# Reshaping a nanobody's interface with phosphopantetheine adenylyltransferase

The starting design is a 125-residue nanobody that sits against cyanobacterial phosphopantetheine adenylyltransferase mainly through its CDR3 loop. All structures and effects on binding here are computed, and none has been tested experimentally.

Target: MTAAIALFGTSADPPTVGHGSILRWLGDRFEGVVVWVADNPFKQHRAPLPHRAAMMERAIADVRNPRVVLHQEFSRPRTVETLALVAARWPDRPLVLAVGTDVVGQIPSWYRAAEVLQRAELLVMPRAGVSLSPETVAQLEALGGKLHWASAEVPPVSSTGYRDRGDRASVIPSVAAYIEREGLY

Starting design: QVQLQESGGGLVQPGGSLRLSCAASGFTVSTYSMGWFRQAPGKEREFVAASSPRSGSTNYADSVKGRFTISTDNAKNTVYLQMNSLNSGDTAVYYCAASNFGLFATRFGDDYAYWGQGTQVTVSS

In silico complex, binder last:
């Protein structure tokens, strides 16, 4: 029996104190936390991927937990592809995919969603003002999903709130300094 | 319906031993993370021990490590806490807890959804 690996993919555009809370919660519980910055070709990112990865490295450093590591080499356009790479790297470890409540409802439409759910159990991270319908939960379970609910308390901040309204309290000082230096947002 | 019932508490002299039992119903203990917590009067609830059969791991608070042992009897669907070399600092109400997320032996109380009523352990001279 081996400890599970937590998996957390995010756009990080920019990473917020909410991402930091999630990473701390995961690092306290899992012996390994694999993080990647998503590069979804169907999503409009405000910052280029190298900047988003650099900002995520700063957010991870602020967590001060060596279990939480950026593994950008595993990033692929489709989550099932990333899961396959992680499984190949650690073949005997159970995988747990950490997803926000706002994203979990989209999983049935993901490429090879049933395979995603076969490869990893889901850990639902809370998001303020967002809940899952019983119908969505039933749909995920019908695809073979095993759902767990994180006890994490995530601040009510978002990358969109930062980008649209300049909510400066939503990012940590090292990320804010990076954003200012590079002229982002 | 998930239920947990602790037993085995009582009065014991310093240096003595007790075994607490936690009978579980409504789930199989081998698929859950099982934990023991305690709360002394006027203090916050604190972690004692946890077991995750799925990961094969256990976790102990530093204050009890080497003296306490968590174990399970799957045939009886029961979790035990063997407490040896008891001292006055071990006086508390002891709670059994269960989490259906059984992939790690968590020390964090917020991860546990189900709790027993507690059993009193008193260590006095």
């Amino acid at each position: 029996m081996t400890a599970a690996i937590a998996l957390f993919g995010t756009s990080a555009d920019p990473p917020t104190v909410g991402h930091g809370s999630i990473l701390r919660w995961l690092g306290d519980r899992f012996e390994g936390v694999v993080v990647w910055v998503a590069d979804n070709p169907f999503k409009q990112h405000r910052a280029p991927l190298p900047h988003r990865a650099a900002m995520m490295e700063r957010a991870i450093a602020d967590v001060r937990n060596p279990r939480v590591v950026l593994h950008q080499e595993f990033s692929r356009p489709r989550t099932v592809e990333t899961l396959a790479l992680v499984a190949a790297r650690w073949p005997d470890r159970p995988l747990v995919l950490a997803v926000g409540t706002d994203v979990v409802g989209q999983i049935p439409s993901w490429y090879r969603a049933a395979e995603v759910l076969q490869r990893a159990e889901l850990l639902v991270m809370p998001r303020a003002g967002v809940s899952l319908s019983p119908e969505t939960v039933a749909q995920l379970e019908a695809l073979g999903g095993k759902l767990h609910w994180a006890s994490a308390e995530v601040p009510p901040v978002s990358s969109t709130g930062y980008r649209d309204r300049g909510d400066r309290a939503s990012v940590i000082p090292s990320v804010a300094a990076y954003i200012e230096r590079e002229g982002l947002y | 319906q998930v239920q947990l019932q602790e037993s085995g508490g009582g009065l014991v002299q310093p240096g003595g031993s007790l075994r607490l039992s936690c009978a579980a119903s409504g789930f199989t203990v081998s698929t859950y993370s099982m934990g023991w917590f305690r709360q002394a009067p006027g203090k916050e609830r604190e972690f004692v021990a946890a077991s995750s059969p799925r990961s094969g791991s256990t976790n102990y608070a530093d204050s009890v490590k080497g003296r306490f042992t968590i174990s399970t009897d799957n045939a009886k669907n029961t979790v035990y806490l063997q407490m040896n070399s008891l001292n006055s600092g071990d006086t508390a109400v002891y709670y059994c807890a269960a989490s259906n997320f059984g992939l790690f032996a968590t020390r964090f109380g917020d991860d546990y959804a189900y709790w027993g009523q507690g059993t009193q352990v008193t260590v006095s001279s």

Numbering is sequential along each chain, not by an antibody scheme. In CDR3, Phe101 rests on the target's Phe30, Val96 and His148, Leu103 on its Ala4, Phe104 on its Arg29 and Phe30, and Phe108 on its Asp28 and Arg29. Binder Asp111 forms a salt bridge with target Arg29 and a hydrogen bond with target Ser151. From CDR2, Arg54 forms a salt bridge with target Glu121.

Every change is in the binder, and each variant is compared with the template, the best design so far.

## Phe108Trp and Asp110Ile

Phe108Trp with Asp110Ile is predicted to make the binder far less sticky toward the target. A bulkier ring replaces the one lying on target Asp28 and Arg29, and an acid grazing target Ser151 becomes hydrophobic. The variant cannot be placed reliably, so its new contacts are unknown. The starting design remains the template.

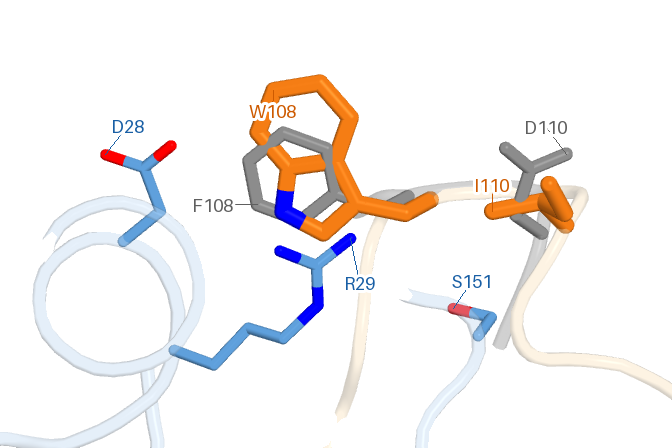
Phe108Trp and Asp110Ile, with old side chains gray, new ones orange, and target Asp28, Arg29 and Ser151 blue. In every panel, a dashed line is a polar contact in that particular model; some don't hold up in repeat predictions, and the text doesn't count them.

## Gly56Tyr and Phe101Lys

For Gly56Tyr with Phe101Lys, binding is expected to fall sharply, and both are dropped. No dependable complex emerges. Lysine may bring an unwelcome charge to target Phe30, Val96 and His148, or tyrosine may not fit where glycine skimmed target Met1.

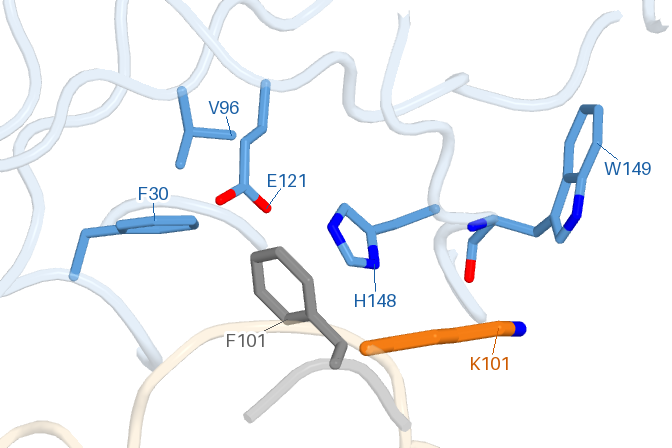
Phe101Lys, overlaid on the template's pose, with target Phe30, Val96, Glu121 and His148.

## Phe101Ser and Asp110Glu

For Phe101Ser with Asp110Glu, the computed verdict is stabilizing. Ser101 trades the ring's packing for a backbone hydrogen bond with target His148, while binder Leu103 takes up contact with target Val96 and His148. Glu110, a methylene longer than the aspartate that grazed target Ser151, reaches a salt bridge with target Arg29. Either change could supply the gain, and this variant becomes the template.

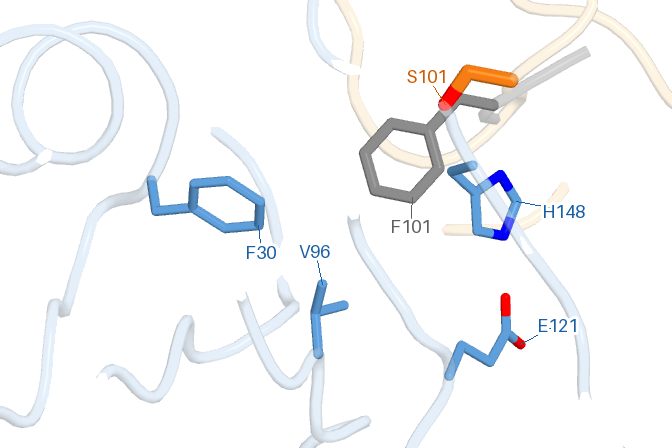
Phe101Ser beside target Phe30, Val96, Glu121 and His148.

## Ser55Asp, Leu103Gln and Phe108Asp

Owing to Ser55Asp, Leu103Gln and Phe108Asp, the modeled complex weakens greatly and its arrangement becomes uncertain. Ser55 only brushed target Thr2 and Ala3, so the other changes are likelier causes. Glutamine is polar where leucine covered target Val96 and His148, and Asp108 could repel target Asp28. The template is unchanged.

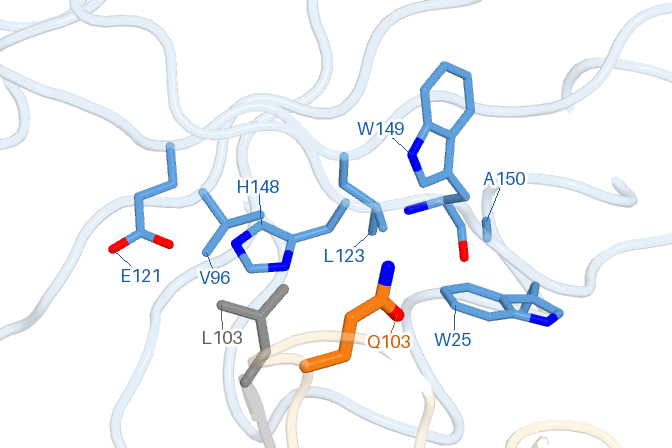
Leu103Gln, overlaid on the template's pose, with target Val96, Glu121 and His148.

## Arg54Lys, Ser55Leu and Leu103His

After Arg54Lys, Ser55Leu and Leu103His, the binder is predicted to bind much more loosely, and the template stays. Lysine keeps the charge but may fall short of target Glu121, leucine adds bulk near target Thr2, and histidine may suit target Val96 poorly. Without a trustworthy structure, these remain conjectures.

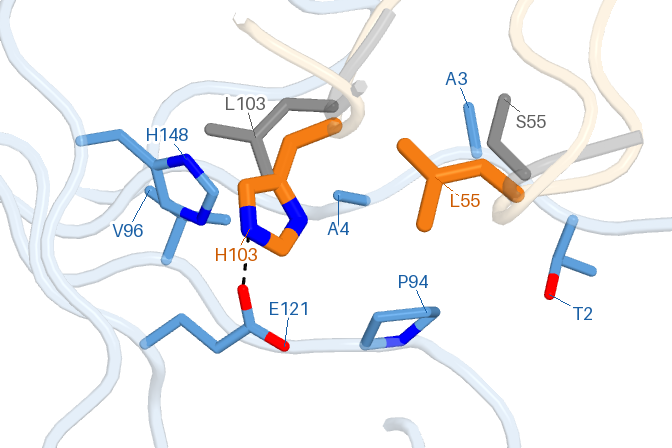
Leu103His and Ser55Leu with target Thr2, Ala3, Val96 and His148.

## Arg54Tyr and Phe108Gln

The Arg54Tyr and Phe108Gln variant is computed to bind far worse and is discarded. It has no well-defined position on the target, plausibly because it gives up both the charge paired with target Glu121 and the ring against target Asp28 and Arg29.

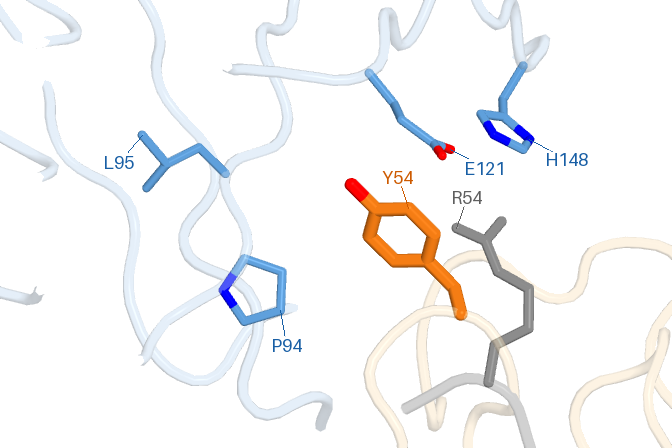
Arg54Tyr near target Pro94, Leu95, Glu121 and His148.

## Ser55Val, Phe104Tyr and Ala105Val

Together, Ser55Val, Phe104Tyr and Ala105Val render the binder stickier in the prediction. Tyr104 keeps the old ring's contacts with target Arg29 and Phe30 and extends to target Trp25. Val55, like serine, only skims the target's N-terminus, and Val105 lightly meets target Arg29 where alanine had no lasting contact. Broader aromatic packing is a plausible cause, though it is not isolated. All three enter the template.

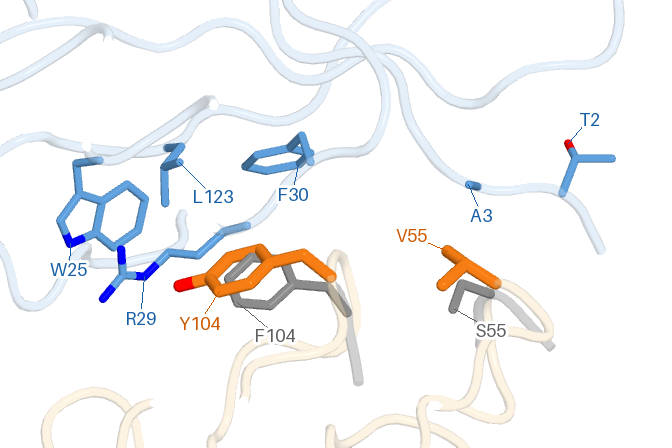
Phe104Tyr and Ser55Val with target Thr2, Ala3, Trp25, Arg29 and Phe30.

## Arg54Leu and Ser57Gly

For Arg54Leu with Ser57Gly, binding is expected to fall, so neither is kept. The salt bridge to target Glu121 disappears, as does the serine's faint contact with target Ala3, and neither new residue engages the target. The lost charge pair probably matters more, although glycine could also loosen CDR2.

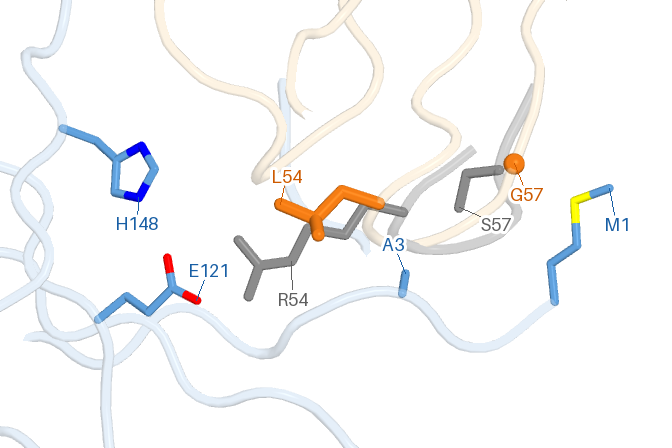
Arg54Leu and Ser57Gly with target Met1, Ala3, Glu121 and His148.

## Phe108Gly and Glu110Asp

Phe108Gly with Glu110Asp is predicted to be strongly destabilizing, leaving no credible bound structure. Glycine removes the ring from target Asp28 and Arg29, and the shorter acid may no longer reach that arginine. Since the starting design docks with Asp110, the missing ring is the stronger suspect. The template stands.

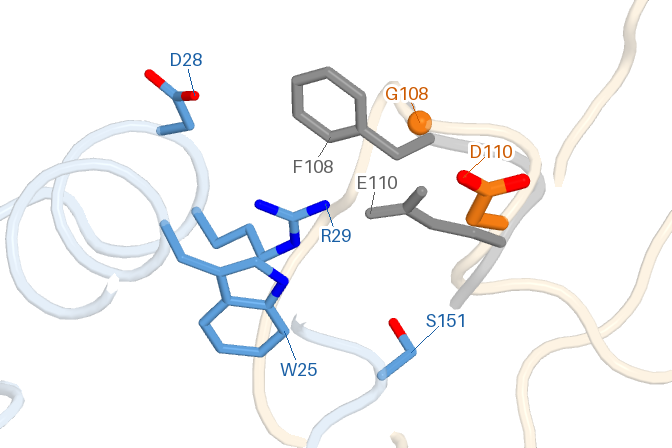
Glu110Asp and Phe108Gly with target Trp25, Asp28, Arg29 and Ser151.

## Val55Met, Leu103Lys and Asp111Met

With Val55Met, Leu103Lys and Asp111Met, the computed complex weakens severely, and all three are set aside. The new contacts cannot be resolved. Position 55 is peripheral, but lysine would put a charge against target Val96, and Met111 cannot reproduce the acid's bonds to target Arg29 and Ser151.

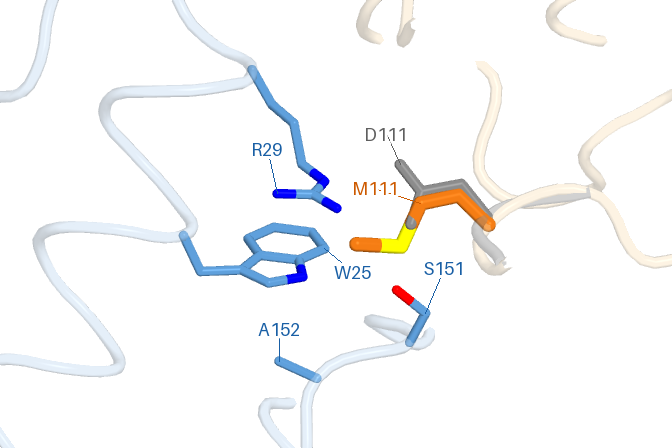
Asp111Met, overlaid on the template's pose, with target Trp25, Arg29 and Ser151.

## Tyr104Phe, Val105Thr and Asp111Asn

After Tyr104Phe, Val105Thr and Asp111Asn, the binder is expected to hold far more loosely, with no clear docking geometry. Earlier templates accommodate Phe104, and Val105 only grazes target Arg29. Suspicion therefore falls on Asn111, which keeps aspartate's shape but lacks the charge to pair with that arginine. None is carried forward.

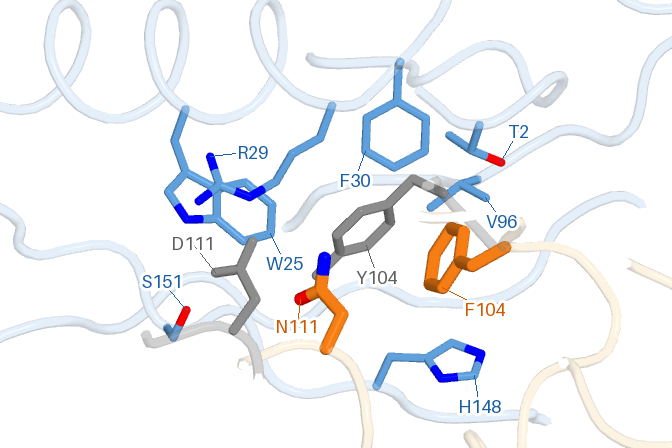
Tyr104Phe and Asp111Asn with target Trp25, Arg29, Phe30 and Ser151.

## Arg54His and Asp111Tyr

The Arg54His and Asp111Tyr variant is predicted to bind much worse, and the template is retained. Its placement is unreliable, perhaps because a mostly neutral histidine and an uncharged tyrosine cannot sustain the salt bridges to target Glu121 and Arg29.

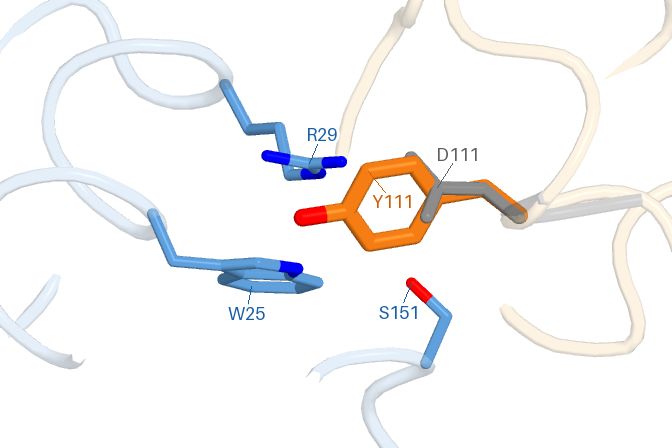
Asp111Tyr, overlaid on the template's pose, with target Trp25, Arg29 and Ser151.

## Ser99Asn and Asn100Pro

Ser99Asn and Asn100Pro make the modeled binder stickier, and both join the template. Direct contacts do not explain this: position 99 stays clear of the target, and proline gives up a faint touch on target His148. Proline restricts the backbone and might hold CDR3 nearer its bound shape, but that is an inference.

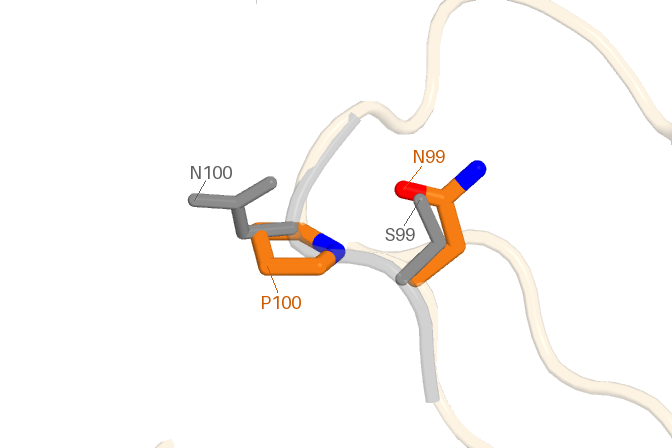
Asn100Pro and Ser99Asn, with no target residue close enough to draw.

## Leu103Asn and Val105Tyr

For Leu103Asn with Val105Tyr, predicted binding falls steeply, and the pair is rejected. No convincing complex forms. Asparagine is near leucine in size, but its polar amide probably packs poorly on target Val96 and His148. Tyrosine might also crowd target Arg29.

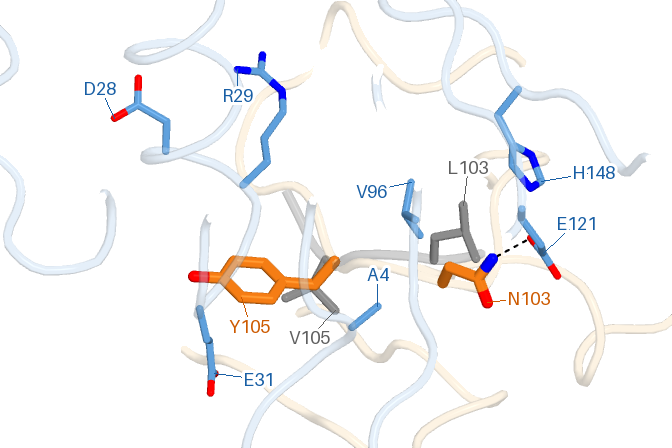
Leu103Asn and Val105Tyr with target Asp28, Arg29, Val96 and His148.

## Phe108Trp and Glu110Gln

For Phe108Trp with Glu110Gln, the computed verdict is strongly destabilizing. Trp108 still lies on target Arg29 but loses target Asp28, so the larger ring buys no wider contact. Neutral Gln110 only brushes target Arg29 and Ser151, where glutamate made a salt bridge with the first and packed against the second. Both losses may contribute, and the template stays.

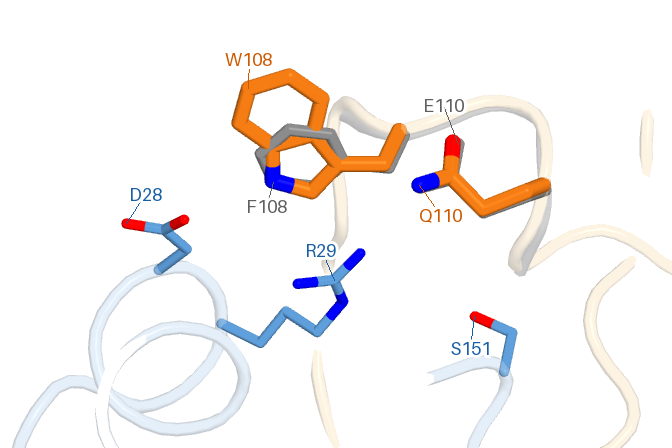
Phe108Trp and Glu110Gln with target Asp28, Arg29 and Ser151.

## Tyr104Val and Val105Ile

Owing to Tyr104Val and Val105Ile, the complex is predicted to weaken greatly, and neither is adopted. Val104 retains target Phe30 but loses Trp25 and Arg29, while Ile105 still only grazes that arginine. Binder Leu103 exchanges target His148 for Pro94, and binder Val55 settles on target Ala3. Valine seems too small to span the surface that the ring covered.

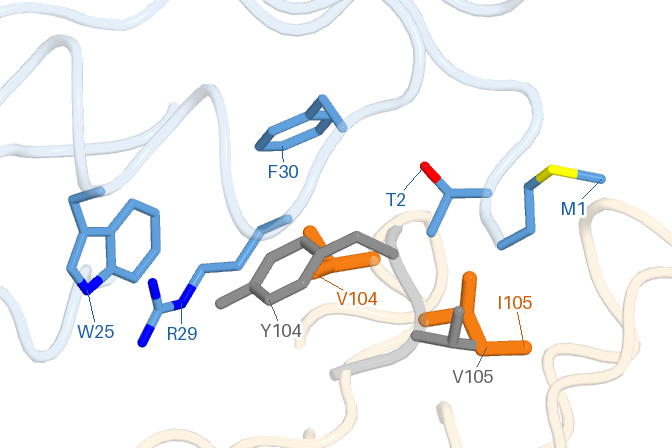
Tyr104Val and Val105Ile with target Trp25, Arg29 and Phe30.

## Arg54Ala and Phe108Pro

After Arg54Ala and Phe108Pro, much looser binding is expected, and the template is kept. The binder's position is uncertain, but alanine cannot pair with target Glu121. Proline removes the ring from target Asp28 and Arg29 and may also distort the loop.

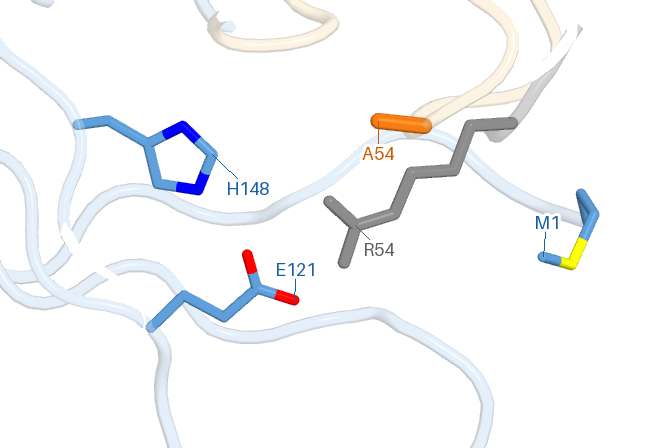
Arg54Ala, overlaid on the template's pose, with target Met1, Glu121 and His148.

## Arg54Phe and Leu103Asn

The Arg54Phe and Leu103Asn variant is computed to bind far worse and is not kept. It finds no reliable fit, possibly because both side chains are mismatched: a nonpolar ring would face acidic target Glu121, and a polar amide would face hydrophobic target Val96.

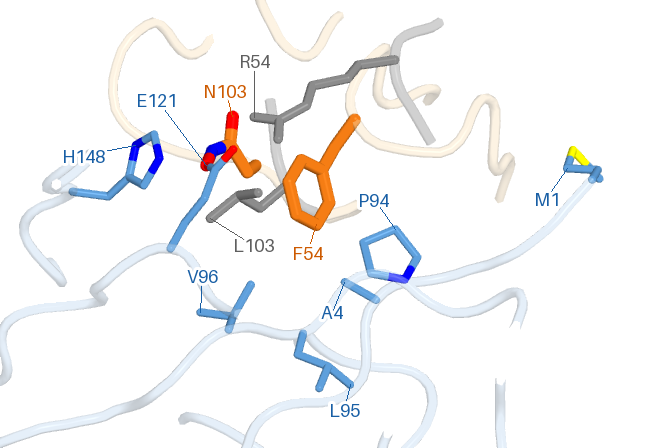
Leu103Asn and Arg54Phe with target Pro94, Val96, Glu121 and His148.

## The final design

The best design carries Ser55Val, Ser99Asn, Asn100Pro, Phe101Ser, Phe104Tyr, Ala105Val and Asp110Glu. It is predicted to bind far better than the starting design, and its interface is modeled with confidence.

Final design: QVQLQESGGGLVQPGGSLRLSCAASGFTVSTYSMGWFRQAPGKEREFVAASSPRVGSTNYADSVKGRFTISTDNAKNTVYLQMNSLNSGDTAVYYCAANPSGLYVTRFGEDYAYWGQGTQVTVSS

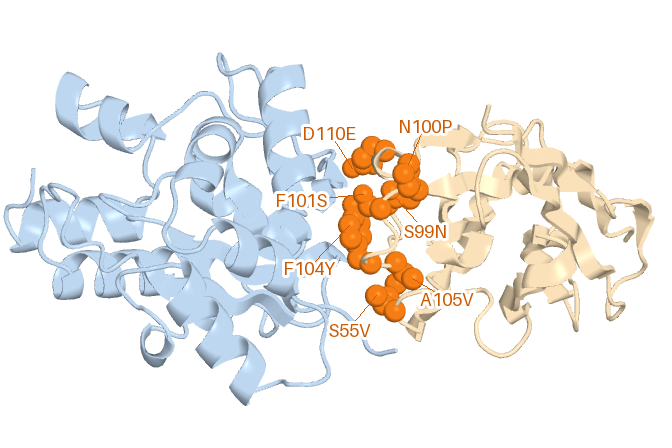
The whole final complex, with the target pale blue, the binder pale orange, and side chains that differ from the start as orange spheres.

## What this target wants from a binder

The predictions favor surrounding target Arg29 with acids and aromatic rings. Binder Glu110 and Asp111 pair with its charge and also contact target Ser151. Binder Tyr104 and Phe108 pack against the arginine, with the tyrosine extending to target Trp25 and Phe30 and the phenylalanine to target Asp28.

Elsewhere, they favor a hydrophobic leucine at binder position 103 against target Val96 and His148, a small serine at 101 hydrogen bonded to that histidine, and an arginine at 54 reaching target Glu121. Residues off the interface can matter too, as the binder's Asn99 and Pro100 pair suggests.

The predictions disfavor polar or charged residues at binder position 103, a small side chain at 104, neutral residues at 110 or 111, and replacing Arg54 or Phe108, even with lysine or tryptophan respectively. Because every variant combines changes, these preferences are inferred from combinations, and they are firmest where the pattern repeats, at binder positions 54, 103, 108 and 111.